Scientist: The target is an NAD(P)-dependent oxidoreductase from Gammaproteobacteria, and the binder is a 71-residue minibinder.
Target sequence: VFKGSELRNKTLGLVGYGNIGRRVARISRAFGMAVLVVDPFVAAEDINEPGLQKTTLEALFREADIVSLHLSSGPHSDGLVNAALLN
Starting binder, the first reference: SPVVVVDIKDKDGKPKRIIITIDSDDDDDDKSLNVIPRNDEDGNPIIEVTVGKSRWIFIFKDGELIIIPLN

Predicted complex (target, then binder):
Amino acid sequence: VFKGSELRNKTLGLVGYGNIGRRVARISRAFGMAVLVVDPFVAAEDINEPGLQKTTLEALFREADIVSLHLSSGPHSDGLVNAALLN
Amino acid sequence: SPVVVVDIKDKDGKPKRIIITIDSDDDDDDKSLNVIPRNDEDGNPIIEVTVGKSRWIFIFKDGELIIIPLN
């Protein structure tokens, strides 16, 4: 359980920006967090809310205080991870 | 869905919290979850995760995250 005051000004990195990732992003922004996103299948124009920024996996891991990895057994999640690793 | 939380430190000693959410078709109450944190010989964090029959190795090295899915 996160306390809202402890999350303000922290950076959350999301790897995977599907339905779950979007929900996590909304909640995290409500707590005052900056949010970085890595999802090679989601265009930067679809990440157009204040406080969200599409980035690379390297930059995400370097800058984020909290990293959330959203994996699934479907082709989308497997492709996301492999694409990120290949550059 | 299983949720794994691991606290690590980056190469500069700054704390990071890693949250791993594994979405599956099955209820997570029906699957075993095993998490084995360890470090490689250079001190880089490695997290081995098993959920039912699915396995992953997460390697945090040189500012990169490498995910190796296994059988």
The structures are computed, and each edit's effect is inferred from how a structure prediction model scores the interface; nothing here is measured. Trial 1 is K16A + F58M + G63A, in strand 2, strand 5 and a loop of the binder. How does it fare?

Colleague: It is predicted to weaken binding by a large margin, so the starting design stays the reference. There, the side chain of K16 hydrogen-bonds to the backbone of the target's F61, R62 and A64 and lies against F61. F58 packs on the target's L69 and L71, while G63 only grazes L57, E58 and F61. With all three edits, the model no longer places the binder with confidence. Alanine is too short and uncharged to replace lysine's bonds, which probably matters, but the trial can't separate the three edits.

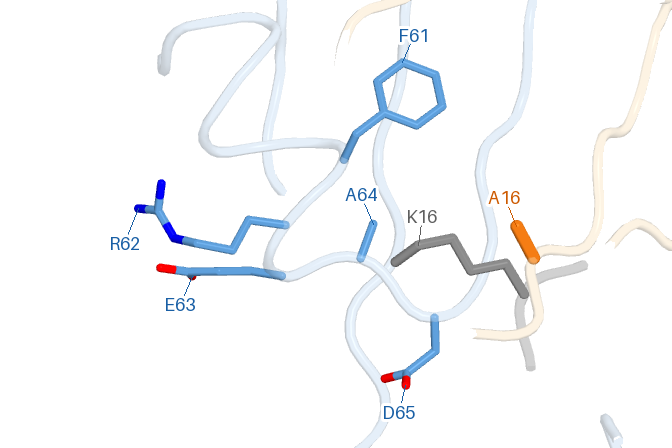
K16A, with the old side chain in gray, the new one in orange and the target's F61, R62, E63, A64 and D65 in blue. In every panel, a dashed line is a polar contact in that particular model; some don't hold up in repeat predictions, and the text doesn't count them.

Scientist: Trial 2 stays among greasy side chains: I18V + I20L in strand 2, and I67V in strand 6. Does such a mild set matter?

Colleague: It does: the variant ranks worse, and the reference is unchanged. I18 packs on the target's V67 and L69, but V18 keeps only L69. L20 holds the same two leucines as I20, L69 and L71. At 67, a light touch on the target's L85 becomes packing on L86. Valine is smaller than isoleucine, so the lost contact at 18 may be part of the cost.

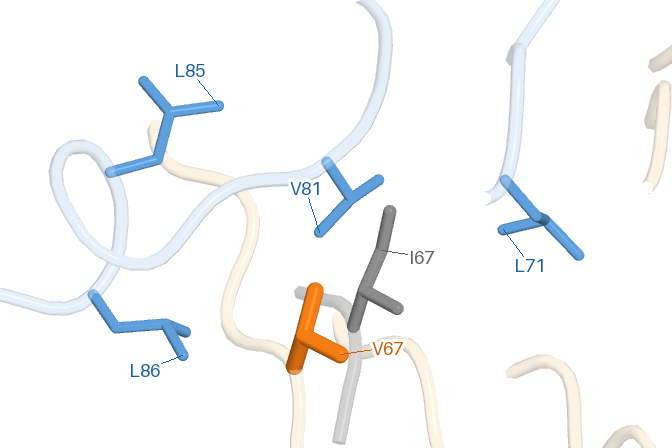
I67V, with the target's L71, V81, L85 and L86.

Scientist: Trial 3 is L33N + N34I, in a loop and at the start of strand 3. What do the predictions say?

Colleague: This is a better predicted binder, and both edits carry forward into a new reference. Neither position has a steady contact with the target, before or after. The one recorded gain is elsewhere: the backbone of the binder's D23, already bonded to the target's L71, now also hydrogen-bonds with S73. The contacts don't show how the two edits would bring that about.

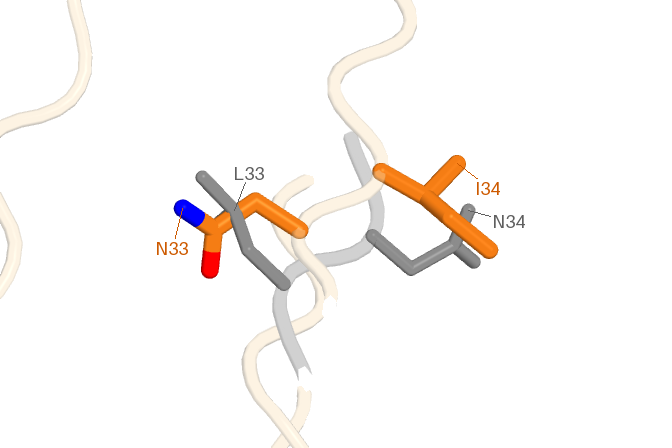
L33N and N34I, with no target residue close enough to be drawn.

Scientist: Trial 4 is D29E + P45V, one in a loop and one in strand 4. Any effect?

Colleague: The pair is predicted to be harmless, neither better nor worse, so the reference stays. Neither residue has a steady contact in either version, yet the modelled pose shifts. I18 gains the target's F61, and the binder's V51 gains S72 and S73. Against that, I20 loses L71, L65 loses L69, and D23 loses its backbone bond with S73. The gains and losses may roughly cancel.

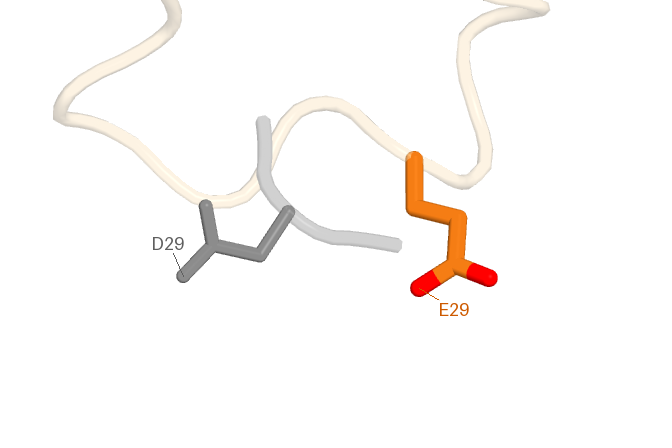
D29E, with the old binder laid onto the new pose and no target residue close enough to be drawn.

Scientist: Trial 5 trims two isoleucines: I8V in strand 1 and I22A in the loop after strand 2. Is less bulk tolerated there?

Colleague: Not in this pairing, which is expected to be a weaker binder; the reference holds. Position 8 has no steady contact in either version, and position 22 only brushes the target's L71 in both. The differences lie elsewhere. The pose shifts, R17 picks up the target's F2, I20 lets go of L71, and D23 loses its backbone bond with S73. Those losses may explain the drop, but not which edit causes it.

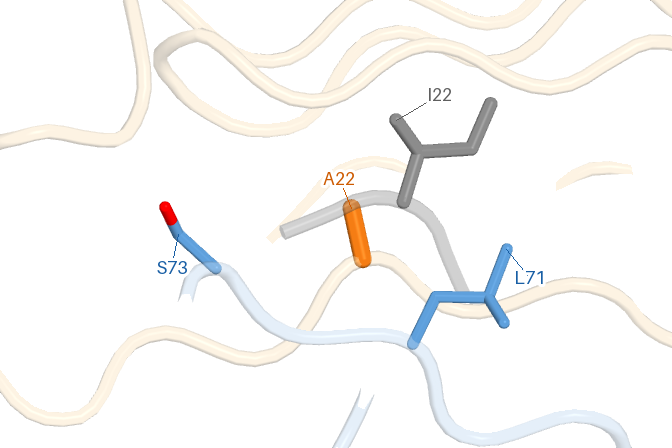
I22A, with the target's L71 and S73.

Scientist: Trial 6 combines I18A in strand 2, D23E in the loop and P45R in strand 4. Where does it land?

Colleague: Far below the reference, which stays: the combination is predicted to be very harmful. I18 packs on the target's V67 and L69. D23 packs on S72, and its backbone bonds with L71 and S73. P45 has no steady contact. The variant gets no reliable placement, so there are no new contacts to compare. Alanine offers much less greasy surface than isoleucine, a likely contributor, though the other two edits can't be cleared.

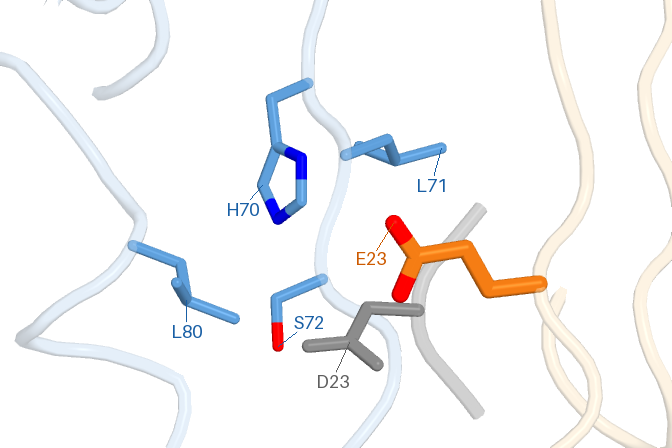
D23E, with the variant laid onto the earlier design's pose and the target's H70, L71, S72 and L80.

Scientist: Trial 7 goes larger at the same strand 2 position: I18W + D25L + F60L. Does the extra bulk help?

Colleague: No, this ranks far worse, and the reference is kept. The model loses its confident placement of the binder. In the reference, I18 sits on the target's V67 and L69, F60 in strand 5 packs on F61, and D25 has no steady contact. Tryptophan may simply be too big for the space isoleucine fills, but F60L also changes a contact residue, so the blame is shared.

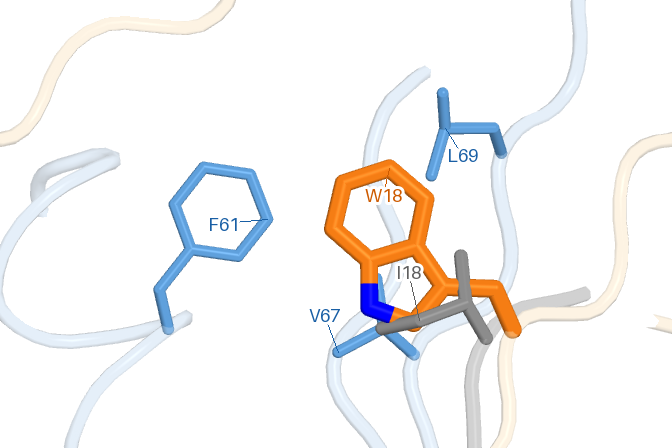
I18W, with the target's F61, V67 and L69.

Scientist: Trial 8 is I19L + F60L, in strands 2 and 5. Both stay greasy. Is that enough?

Colleague: Apparently not; it is predicted to weaken binding greatly, and the reference doesn't move. I19 packs on the target's I66 and S68, while its backbone bonds with V67 and L69. F60 again covers F61. Once more the pose can't be trusted. Leucine lacks phenylalanine's flat aromatic ring, which may cost contact with F61, but the trial doesn't separate that from the change at 19.

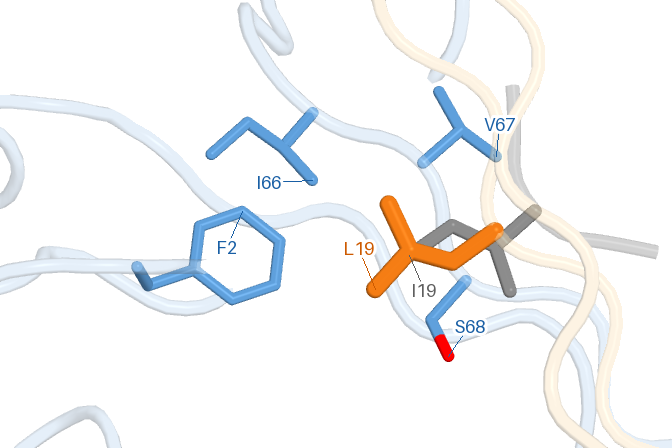
I19L, with the target's F2, I66, V67 and S68.

Scientist: Trial 9 is I18L + I22H + P45R. Leucine is the same size as isoleucine, so does position 18 accept it?

Colleague: Not in this company: the variant is a far poorer predicted binder, and the reference stays. The starting contacts are I18 on the target's V67 and L69, and a light touch from I22 on L71; P45 has none that is steady. The model gives no dependable pose for the variant. Size and greasiness don't explain a problem with leucine, and the histidine or arginine could equally be at fault.

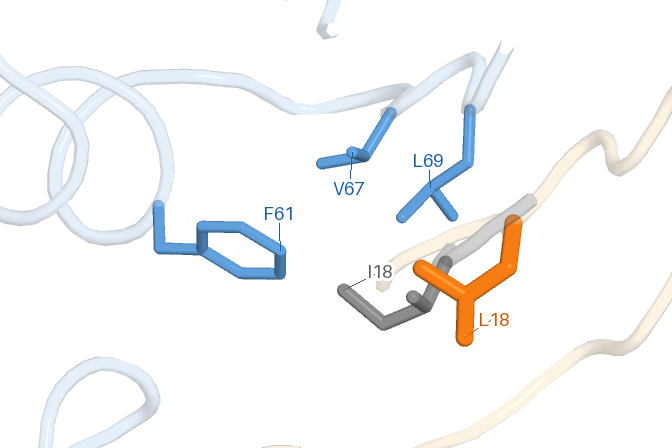
I18L, with the target's F61, V67 and L69.

Scientist: Trial 10 is D10K in strand 1, I22A in the loop and L65F in strand 6. What happens?

Colleague: It is expected to be a much weaker binder, so nothing carries over. D10 packs on the target's F61, and K10 has no steady contact. The light touch at 22 moves from L71 to L69. L65 packs on L69, whereas F65 turns to E58 and F61. With the pose shifted, I19 loses S68, I20 loses L71, and T21 loses its backbone bond with L71. Phenylalanine's greater bulk may help push the binder over, but that is only one possibility.

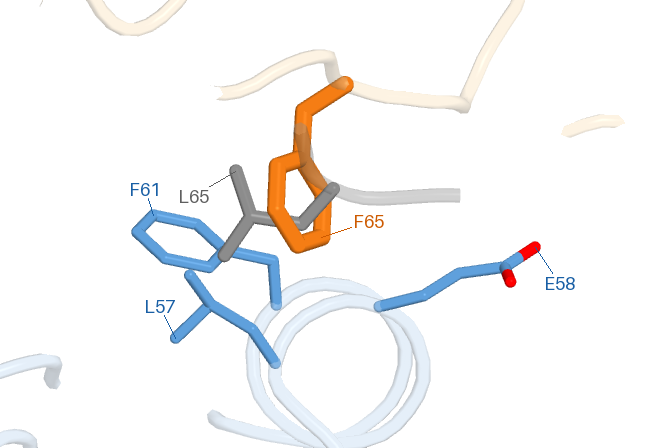
L65F, with the old binder laid onto the new pose and the target's L57, E58 and F61.

Scientist: Trial 11 is D23P in the loop, I36T in strand 3 and K53G in another loop. Doesn't proline put D23's backbone bonds at risk?

Colleague: Those bonds, to the target's L71 and S73, do disappear, yet the trial ranks better, and all three edits join the reference. P23 packs on L71 as well as S72, where D23 had only S72. Positions 36 and 53 have no steady contact before or after. Swapping a charged side chain for a greasy one probably suits L71, though the other two edits may contribute.

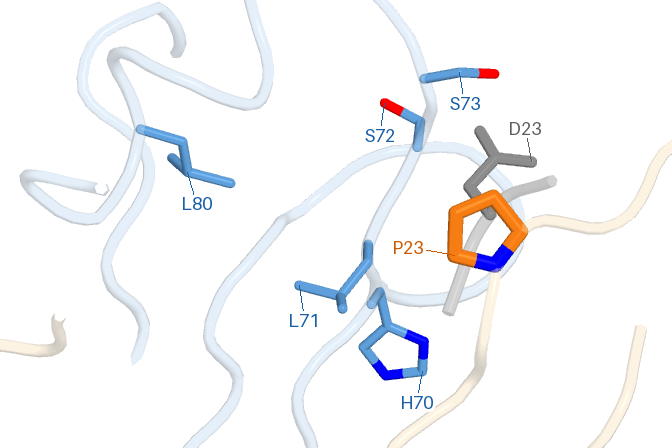
D23P, with the target's H70, L71, S72, S73 and L80.

Scientist: Trial 12 is R17T in strand 2, with I67L and P69G in strand 6. Can the arginine be spared?

Colleague: The set is predicted to be very harmful, and the reference remains. R17 packs on the target's F2, while its backbone bonds with D65 and V67. T17 keeps the backbone bonds but loses F2, perhaps because threonine is so much shorter. I67 packs on L71 and V81, and L67 keeps only V81. Position 69 has no steady contact, and F58 loses L69. Several losses coincide, so none can be singled out.

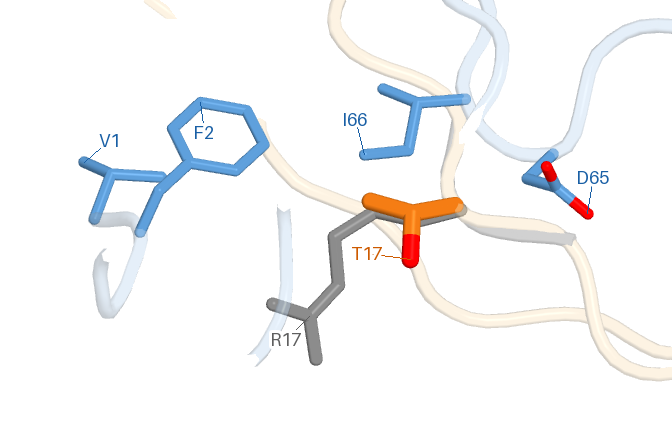
R17T, with the target's V1, F2, D65 and I66.

Scientist: Trial 13 is R17V + P23T. Valine is greasy, and threonine might bring back the loop's backbone bonds. Does either happen?

Colleague: The bonds return, but the variant still ranks far worse, and the reference stands. T23 bonds through its backbone with the target's L71 and S73 and packs on I20, giving up P23's packing on L71 and S72. V17 keeps its backbone bonds with D65 and V67 but loses F2, as a short side chain might be expected to. The pose shifts too, and T21 gains H70.

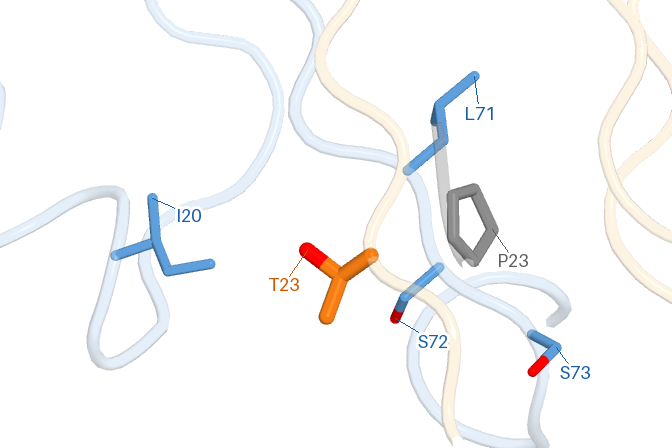
P23T, with the target's I20, L71, S72 and S73.

Scientist: Trial 14 is R17P + F58K + L65A, touching strands 2, 5 and 6. How does the model take it?

Colleague: Badly: binding is predicted to weaken by a large margin, and the reference is retained. R17 contacts the target's F2 and bonds through its backbone with D65 and V67. F58 packs on L69 and L71, and L65 on L69 and V81. The variant has no trustworthy pose. A charged lysine is probably a poor match for two leucines, but all three edits alter contact residues.

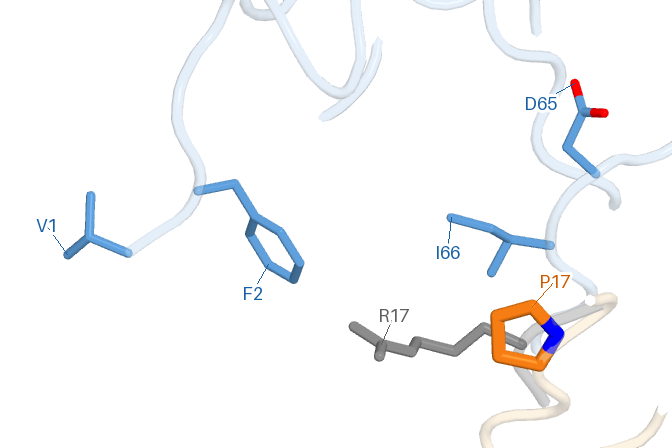
R17P, with the target's V1, F2, D65 and I66.

Scientist: Trial 15 sits entirely in strand 6: L65Y + I66V + P69K. Does an aromatic at 65 work?

Colleague: Not here; this is a far poorer predicted binder than the reference, which stays. L65 packs on the target's L69 and V81, and Y65 keeps only L69. Position 66 merely grazes N82, then N82 and A83 as valine. Position 69 has no steady contact either way. W56 gains L71, which evidently isn't enough. Tyrosine is bulkier and more polar than leucine, so it may fit this greasy patch less well.

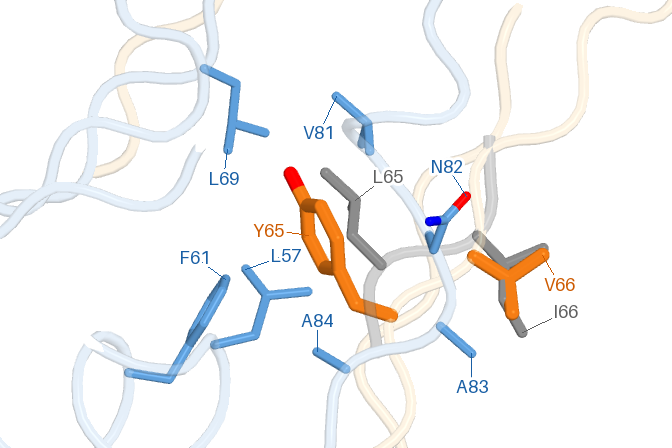
L65Y and I66V, with the target's L57, F61, L69, V81, N82, A83 and A84.

Scientist: Trial 16 adds charge in strand 2 with P15E + T21D, plus P69H in strand 6. Is that a problem?

Colleague: It looks harmless: the trial ranks level with the reference, which is left as it was. Position 15 only brushes the target's D65, as proline or as glutamate. Position 21 bonds with L69 in both versions, and position 69 has no steady contact in either. The bond at 21 comes from the binder's backbone, which probably explains why it survives a new side chain.

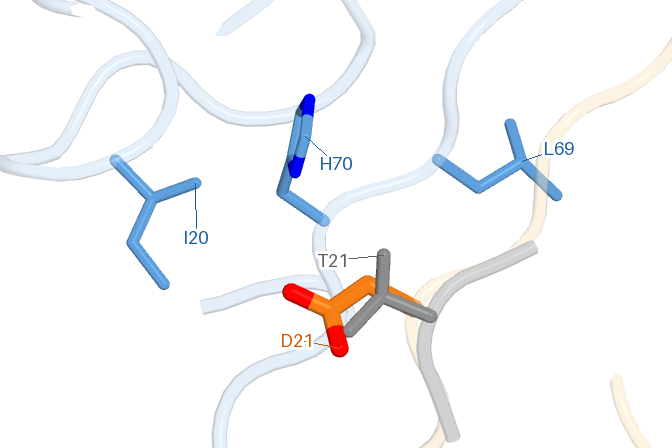
T21D, with the target's I20, L69 and H70.

Scientist: Trial 17 is I22A + S32P in loops and F58I in strand 5. Does position 58 need its aromatic ring?

Colleague: Seemingly not. The trial is predicted to strengthen binding, and its three edits enter the reference. F58 packs on the target's L69 and L71, while I58 keeps only L69. W56 now packs on L71, T21 on H70, and L65 reaches V15; I67 gives up V81. A22 lightly touches L71, and position 32 has no steady contact. The smaller isoleucine may leave room for W56 at L71, though the trial doesn't isolate it.

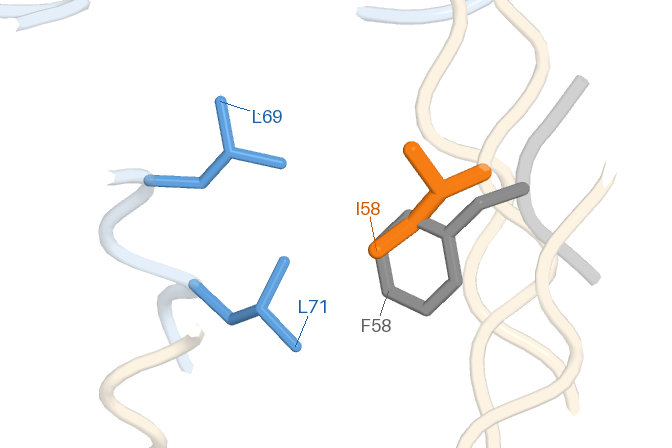
F58I, with the target's L69 and L71.

Scientist: Trial 18 is I8Y in strand 1, with I67V + P69L in strand 6. Does tyrosine pair well with the target's F61?

Colleague: There is no sign of it. The variant is expected to be a far weaker binder, and the reference stays. In the reference, I8 packs on F61, I67 on L71 and P69 on G79. After the edits, the model has no placement it is sure of. Tyrosine is much larger than isoleucine and may not fit, but the two strand 6 edits also change contact residues.

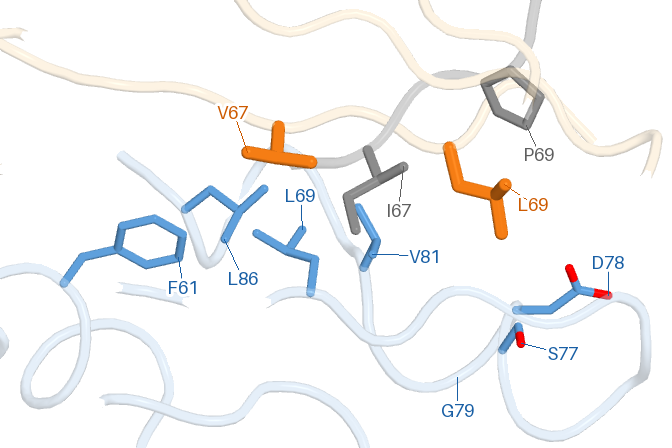
I67V and P69L, with the target's F61, L69, S77, D78, G79, V81 and L86.

Scientist: Trial 19 is I19R in strand 2, I58V in strand 5 and L65M in strand 6. What does it show?

Colleague: A large predicted loss, so the reference is kept. I19 packs on the target's F2 and I66. R19 loses both, keeping only the backbone bonds with V67 and L69, and a charged side chain is probably unwelcome in that greasy spot. V58 just skims L69 and L71, where I58 packed on L69. M65 keeps V15 and L69 but drops L57. A22 and V49 both gain L71, without rescuing the design.

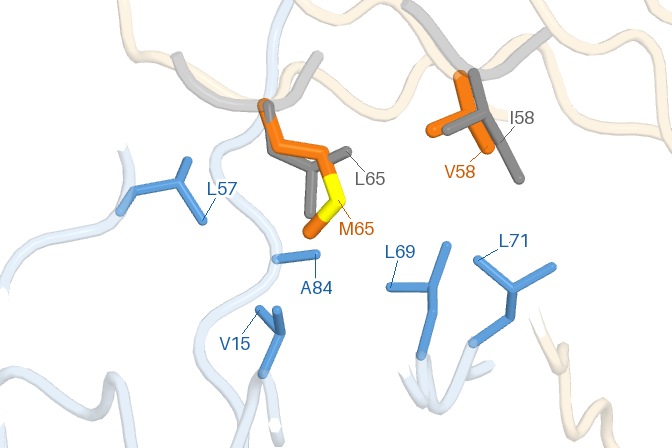
L65M and I58V, with the target's V15, L57, L69, L71 and A84.

Scientist: So which design comes out on top?

Colleague: The one from trial 17, carrying L33N + N34I, D23P + I36T + K53G and I22A + S32P + F58I. It is predicted to bind far better than the starting design, and its modelled interface is confident.
Final binder: SPVVVVDIKDKDGKPKRIIITAPSDDDDDDKPNIVTPRNDEDGNPIIEVTVGGSRWIIIFKDGELIIIPLN

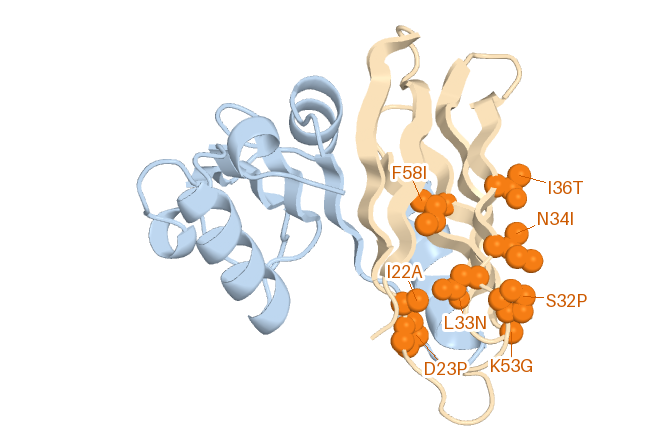
The whole final complex, with the target in pale blue, the binder in pale orange and the side chains that differ from the start as orange spheres.

Scientist: What does this target want from a binder, then?

Colleague: Above all, the predictions favor a strand that pairs with the target's 65–71 stretch. Binder strand 2 does this through backbone bonds from R17, I19 and T21, while I18, I19 and I20 lay greasy side chains on F2, I66, V67, L69 and L71. Keep isoleucine at 18 and 19: valine, alanine, tryptophan and leucine at 18, and leucine and arginine at 19, all appear only in losing trials.

At the strand's start, K16 bonds to the target's backbone around F61 and R17 covers F2. Long, positively charged side chains are favored at both. Threonine, valine and proline all lose at 17, and so does alanine at 16, its only test.

Around that strand, the target wants fitted greasy contacts. I8 and F60 cover F61, I58 and L65 meet L69, and W56, I67 and P23 meet L71. Leucine at 65 outlasts phenylalanine, alanine, tyrosine and methionine. At 58, isoleucine is favored, while methionine, lysine and valine appear only in losing sets.

Avoid putting charge against the leucines or trimming the central isoleucines. Positions without steady contacts, such as 33, 34 and 36, have more freedom, and changes there feature in winning trials. Position 22 depends on its company: alanine appears in two losing trials and one winning one.

Every trial combines edits, so these are leanings about positions, not proof about single residues, and whether any of these designs really binds is unknown.